The target, a ferric uptake regulation protein from Acidobacteriota, had the sequence MSPQLAAMTGILKDRGIRLTAERRAILKGIHSCGGHFDADTLLDHFRRRGDRVSRATIYRTLGTLVEIGLLRKIEMGDRQSLYEPVEGREHHEHMICLHCGEIIEFVEPEIERLQDEVCRRSGFTPQDHTLQIYGICYACNCENVAGESGTAGAGR

The starting design, an 89-residue minibinder, had the sequence ERSLYTIRLRQTSRDGDVRIFSGTYYISKAVLNEKLMKVFDEFEVDDDTADKIFDAVEAFLKNANYGDTLRLIVTDANGYTYEFILSVQ

Folding the sequences together gives this model.
């Protein structure tokens, strides 16, 4: 059993959340997907195995895992949301390309320090935060520069 | 790939009380399923009913020229009746 899967299972048990056969299967599927995944990736994983796991149950299980802090949800603008496991990873933030969907993970200690300072000045006790920056990645910016002398691209 | 989707859900209780959702969105198929799940959560639609609707939507969208509108009526175990309509254009 991977450290990631064992950690998620342990946290669920510690919180008194029952691990039904379907929930166990979904946890194992999350582990099998690795890094970033969407709900359809999980559904396809189970369908290829012949396992019957409902789409509604997948969404609700993912929602529960985000609510209790075992998964992080990445809002992708006009694309399907992505999820990633929290356990075993340092906190990190995301830059998301609205053109191609590329995700760039980053940690910037100075941003973290400023967030802490703002909370301290306001007498606010932080419990969690997320930072997602939406924009255009390097590759898409290079395409835009090349396109300045050419025709405009099609609408999205 | 995005399309213009109109979603309507009418929930009727055993006592005849009615709740209606209607919305139009220019979104992809993948985003459509996420939007549907948000609607189902708001109306407290059970897993079995939600899955019936998800399955119907999947089949409908696979056969793009089957028809422009999907209409489905489902009654859940608690006596709630759902009329679901999905239009694509």

The site on the target comprised helical residues (Asp40, Arg47, Arg55, Ala56, Thr57, Tyr59, Arg60), strand residues (Lys73, Tyr83) and loop residues (Ser54, Asp78 to Ser81). The binder faced it mainly with its first and second helices. All structures and outcomes were predicted rather than measured, so real binding may differ. Each variant was made from and compared with the current lead, initially the starting design. Substituted residues belong to the binder, and their contact partners to the target.

Alanine 30, which rested against Gln80 from the first helix, was changed to isoleucine. Predicted affinity fell sharply. Isoleucine still met Gln80, so the contacts did not explain the loss, although β-branched residues often fit helices poorly.

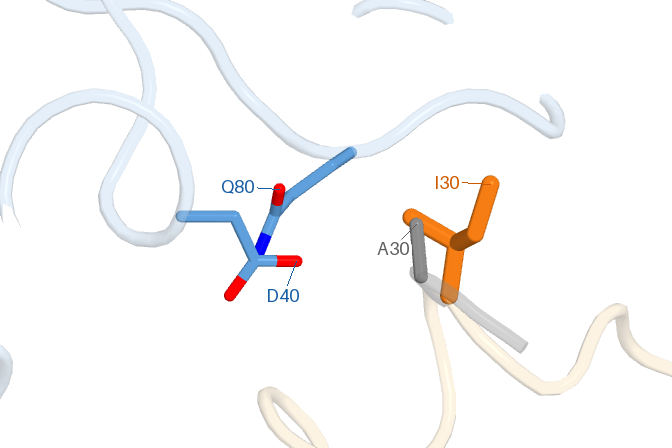
Alanine 30 to isoleucine near Asp40 and Gln80, with the old side chain gray, the new one orange and target residues blue. In every panel, a dashed line is a polar contact in that particular model; only those that persist from model to model count as bonds in the text.

Tyrosine 26, a second-strand residue with no persistent target contact, was replaced by leucine. The variant scored level with the current lead. Leucine likewise had no lasting partner, consistent with a position outside the interface.

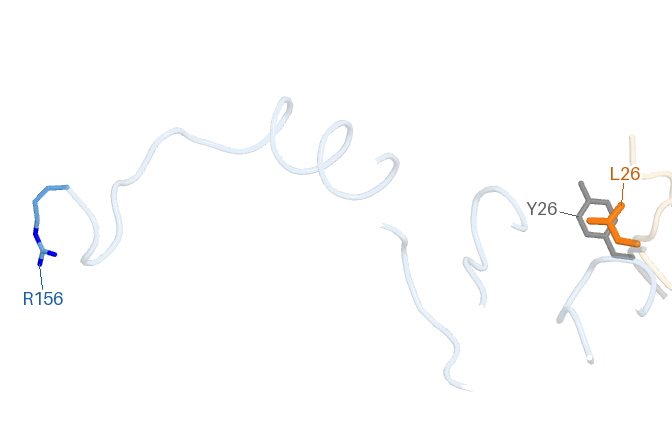
Tyrosine 26 to leucine, shown with target Arg156.

Valine 45, in the loop between the helices, hydrogen-bonded to Arg60 through its backbone and was changed to tyrosine. Predicted affinity fell. That bond survived, and binder Ser28, Val31 and Asn33 added contacts with Asp78 or Tyr59, leaving no evident cause for the decline.

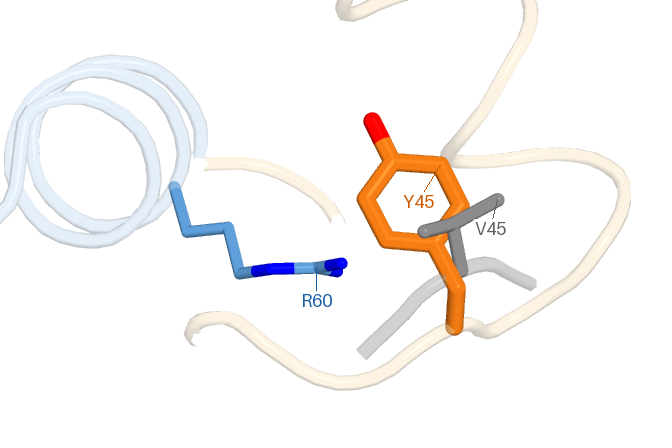
Valine 45 to tyrosine beside target Arg60.

Glutamate 34 was shortened to aspartate. From the first helix, it had lain against Gln80 and Ser81 and hydrogen-bonded to the side chain and backbone of Ser81. This variant scored below the current lead. Aspartate bonded to Tyr59, Gln80 and the Ser81 backbone but lost the Ser81 side chain, suggesting that reach mattered as well as charge.

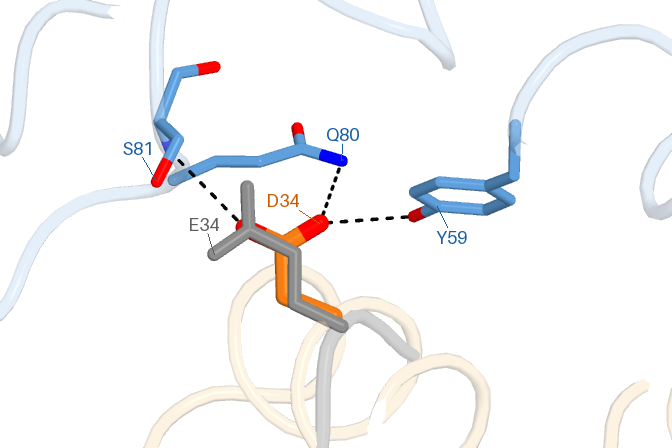
Aspartate replacing glutamate 34 among target Tyr59, Gln80 and Ser81.

Asparagine 33, which leaned on Arg55 from the first helix, became tyrosine. Predicted affinity was essentially unchanged. Tyrosine kept that contact, while binder Glu58 gained a salt bridge to Arg55 and binder Phe54 lost touch with Tyr59, changes that may have offset each other.

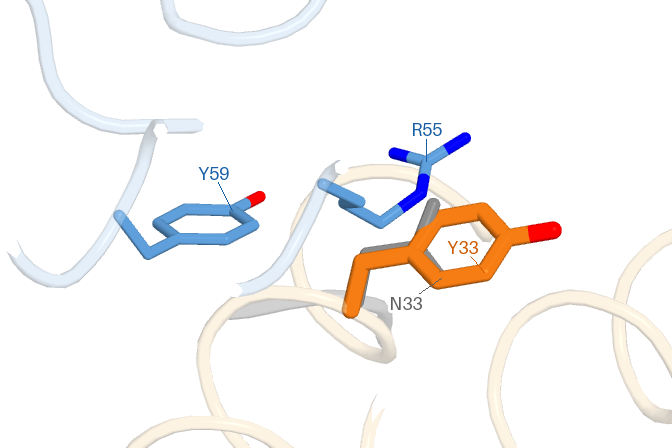
Asparagine 33 to tyrosine near target Arg55 and Tyr59.

Aspartate 41, a first-helix residue salt-bridged to Arg60, was exchanged for serine. The result was a fall in predicted affinity. Serine only grazed Arg60, and closer packing of binder Asp47 against that arginine apparently could not replace the missing charge pair.

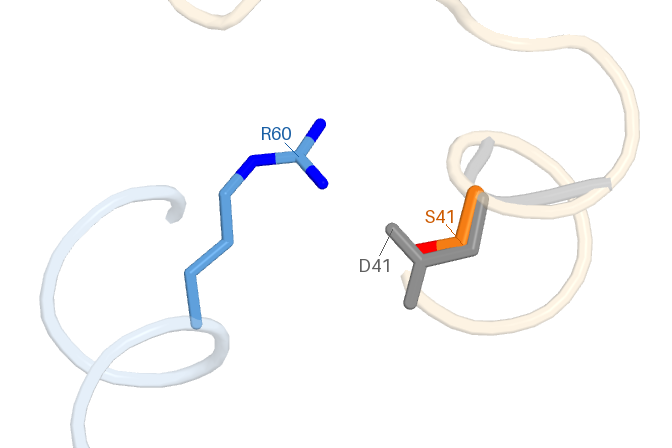
Aspartate 41 to serine opposite target Arg60.

Glutamate 34, the partner of Gln80 and Ser81, was next changed to serine. The variant scored far below the current lead. The complex could not be modelled reliably, so new contacts were unknown. Serine lacks both the length and the carboxylate of glutamate, which plausibly made it more damaging than aspartate.

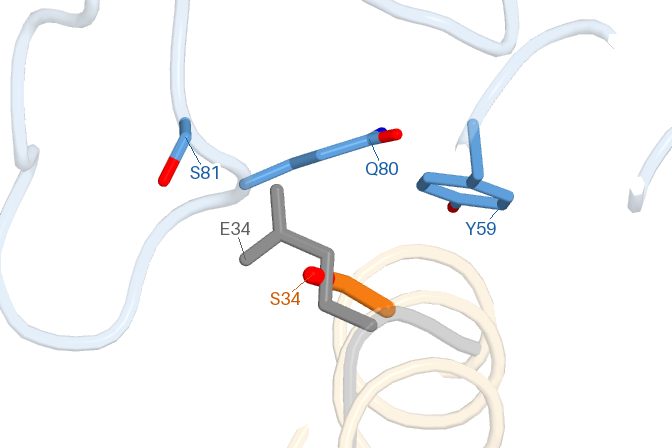
Serine replacing glutamate 34, with target Tyr59, Gln80 and Ser81.

Aspartate 47, in the second helix, was lengthened to glutamate. It had touched Ala56, hydrogen-bonded to Thr57 and formed a salt bridge with Arg60. Predicted affinity held roughly steady. Glutamate lost the salt bridge and approached the like-charged Glu22, but kept the other contacts and packed against Thr57, which perhaps compensated.

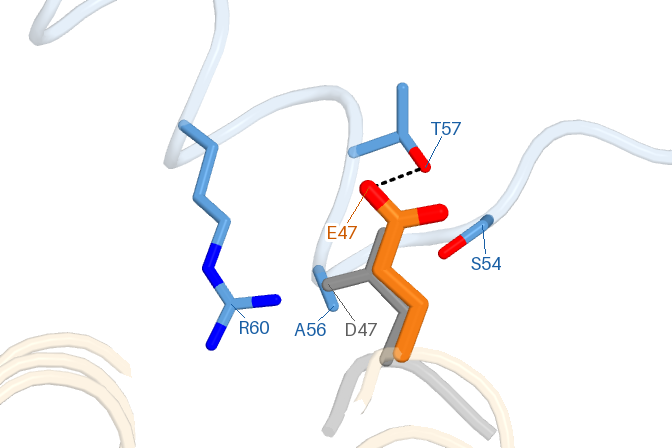
Aspartate 47 to glutamate among target Ser54, Ala56, Thr57 and Arg60.

Alanine 50, a second-helix residue that just brushed Ala56, was replaced by proline. The variant scored on a par with the current lead. Proline made only glancing contact with Ala56 and Arg60. Although it often disrupts helices, its compact ring seemed to be accommodated here.

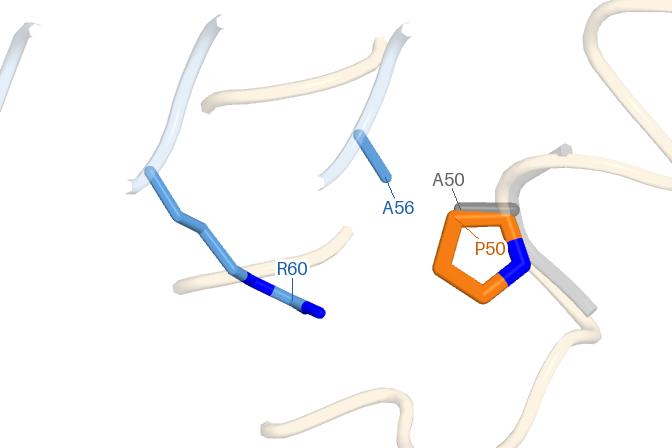
Alanine 50 to proline near target Ala56 and Arg60.

Aspartate 51 was changed to leucine. From the second helix, it had touched and hydrogen-bonded to Ser54 and bonded to the backbone of Arg55 and Ala56. Predicted affinity fell steeply, and no dependable binding arrangement emerged. The carboxylate had probably capped the exposed backbone amides at the start of the target helix, which leucine cannot do.

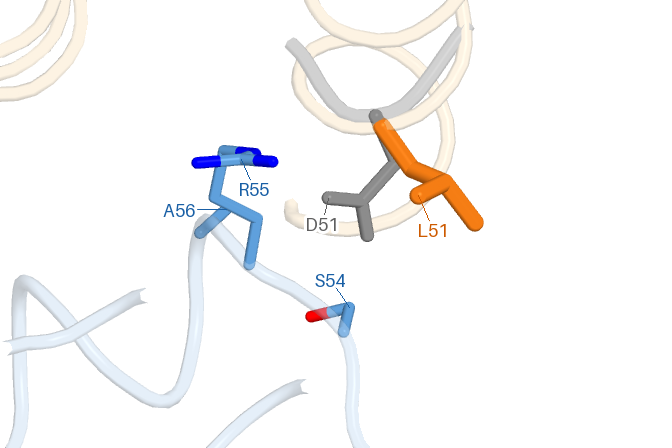
Aspartate 51 to leucine, with target Ser54, Arg55 and Ala56.

Alanine 50, with its faint contact to Ala56, was then changed to isoleucine. This design scored below the current lead. Isoleucine pressed against Ala56 while binder Phe54 lost contact with it, and binder Glu58 gained a salt bridge to Arg55. Unlike proline, the branched side chain may have crowded out a more useful contact.

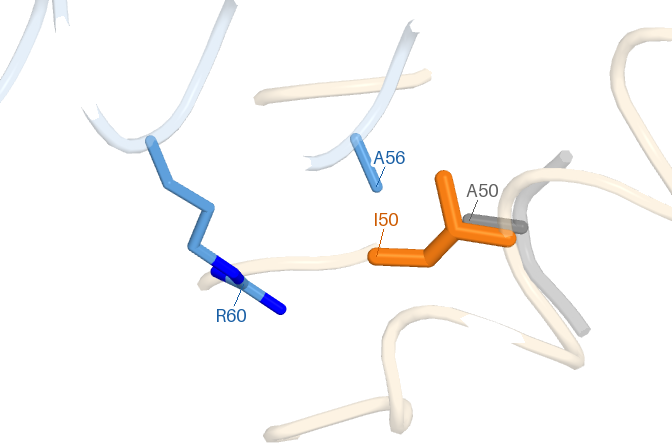
Alanine 50 to isoleucine near target Ala56 and Arg60.

Alanine 30, lying against Gln80, was replaced by phenylalanine. Predicted affinity neither rose nor fell appreciably. The ring merely skimmed Asp40 and Gln80, and binder Asn33 gained contact with Tyr59. Bulk alone therefore seemed unlikely to explain the earlier isoleucine result.

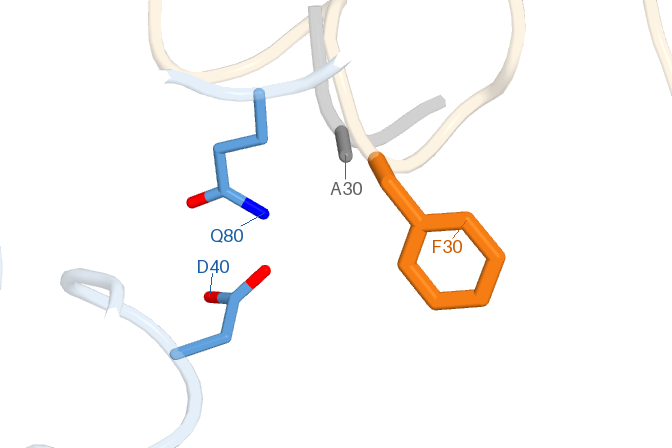
Alanine 30 to phenylalanine near target Asp40 and Gln80.

Methionine 37, which nestled against Ala56, Tyr59 and Arg60 from the first helix, was changed to phenylalanine. Predicted affinity rose, and this variant became the current lead, the first to displace the starting design. Phenylalanine kept the same partners, though the backbone bond from binder Val45 to Arg60 disappeared. A flat, rigid ring probably suited this patch of methyl, aromatic and arginine surfaces better than a flexible chain.

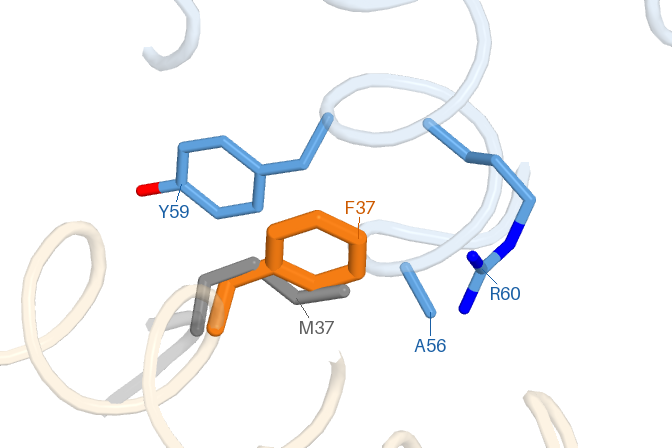
Methionine 37 to phenylalanine against target Ala56, Tyr59 and Arg60.

Aspartate 47 to glutamate was revisited with Phe37 in place, where the aspartate touched Ala56 and formed a salt bridge with Arg60. The variant scored far below the current lead. Glutamate kept the salt bridge, packed against Arg60 and hydrogen-bonded to Thr57, but left Ala56. These contacts hardly explained so large a loss. Since the same substitution had been neutral beside methionine, the ring at 37 may have left less freedom around their shared partners.

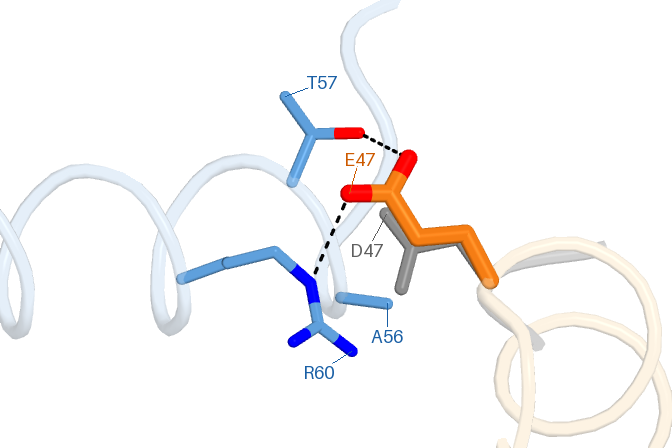
Aspartate 47 to glutamate in the Phe37 design, with target Ala56, Thr57 and Arg60.

Phenylalanine 37, seated against Ala56, Tyr59 and Arg60, was enlarged to tryptophan. The variant scored above the current lead and took its place. The broader ring kept the same partners and probably covered them more fully. Binder Glu34 also gained a salt bridge to Lys73, binder Lys38 no longer lay near that like charge, and binder Asp51 shifted its packing from Ser54 to Ala56. These adjustments may have contributed.

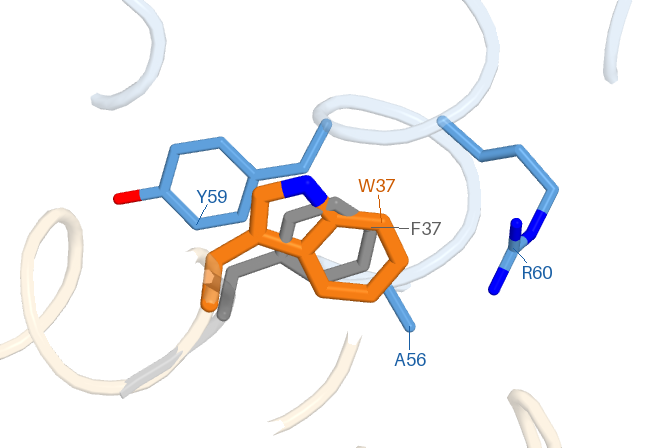
Phenylalanine 37 to tryptophan against target Ala56, Tyr59 and Arg60.

Phenylalanine 54, which lay against Arg55, Ala56 and Tyr59 from the second helix, was enlarged to tryptophan. Predicted affinity fell. The ring kept its partners, and binder Val31 and Glu58 gained contacts with Gln80 and Arg55, respectively. However, binder Asn33, Asp47 and Asp51 lost their respective packing against Arg55, Arg60 and Ala56, suggesting that the extra bulk displaced neighboring residues.

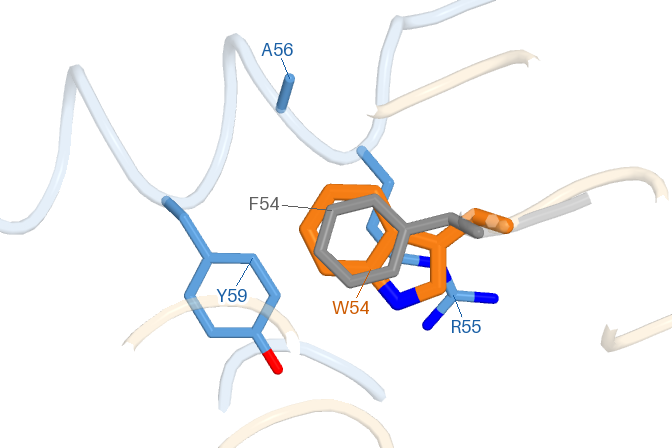
Phenylalanine 54 to tryptophan against target Arg55, Ala56 and Tyr59.

The best design differed from the start only by methionine 37 to tryptophan. It scored far above the starting design, and its interface was modelled with confidence. Its sequence was ERSLYTIRLRQTSRDGDVRIFSGTYYISKAVLNEKLWKVFDEFEVDDDTADKIFDAVEAFLKNANYGDTLRLIVTDANGYTYEFILSVQ

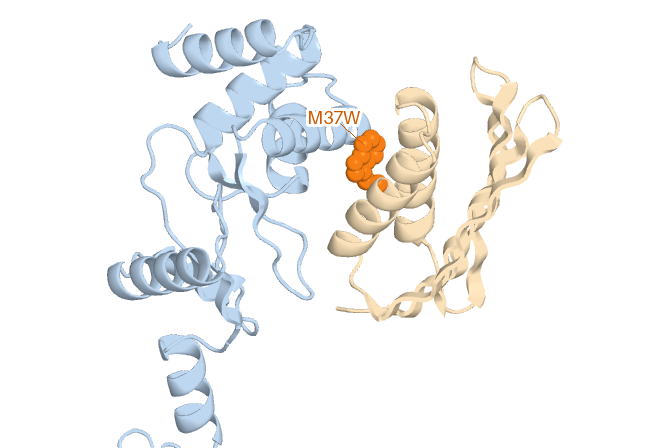
The final complex, with the target pale blue, the binder pale orange and the substituted Trp37 side chain as orange spheres.

Overall, the predictions favored aromatic packing surrounded by well-placed acidic residues. The target patch of Ala56, Tyr59 and Arg60 preferred tryptophan at binder position 37, followed by phenylalanine and then methionine, whereas position 54 did better with phenylalanine than tryptophan. Around these rings, the binder was best served by Glu34 reaching Ser81 and Lys73, Asp41 and Asp47 pairing with Arg60, and Asp51 bonding to Ser54 and the adjacent backbone. Salt bridges from binder Arg2 to Asp78 and binder Glu58 to Arg47 were present but untested, while positions 26 and 33 tolerated the substitutions tried. The predictions argued against shortening Glu34, removing the carboxylate at 34, 41 or 51, lengthening Asp47 alongside Phe37, and placing isoleucine at 30 or 50 or tyrosine at 45.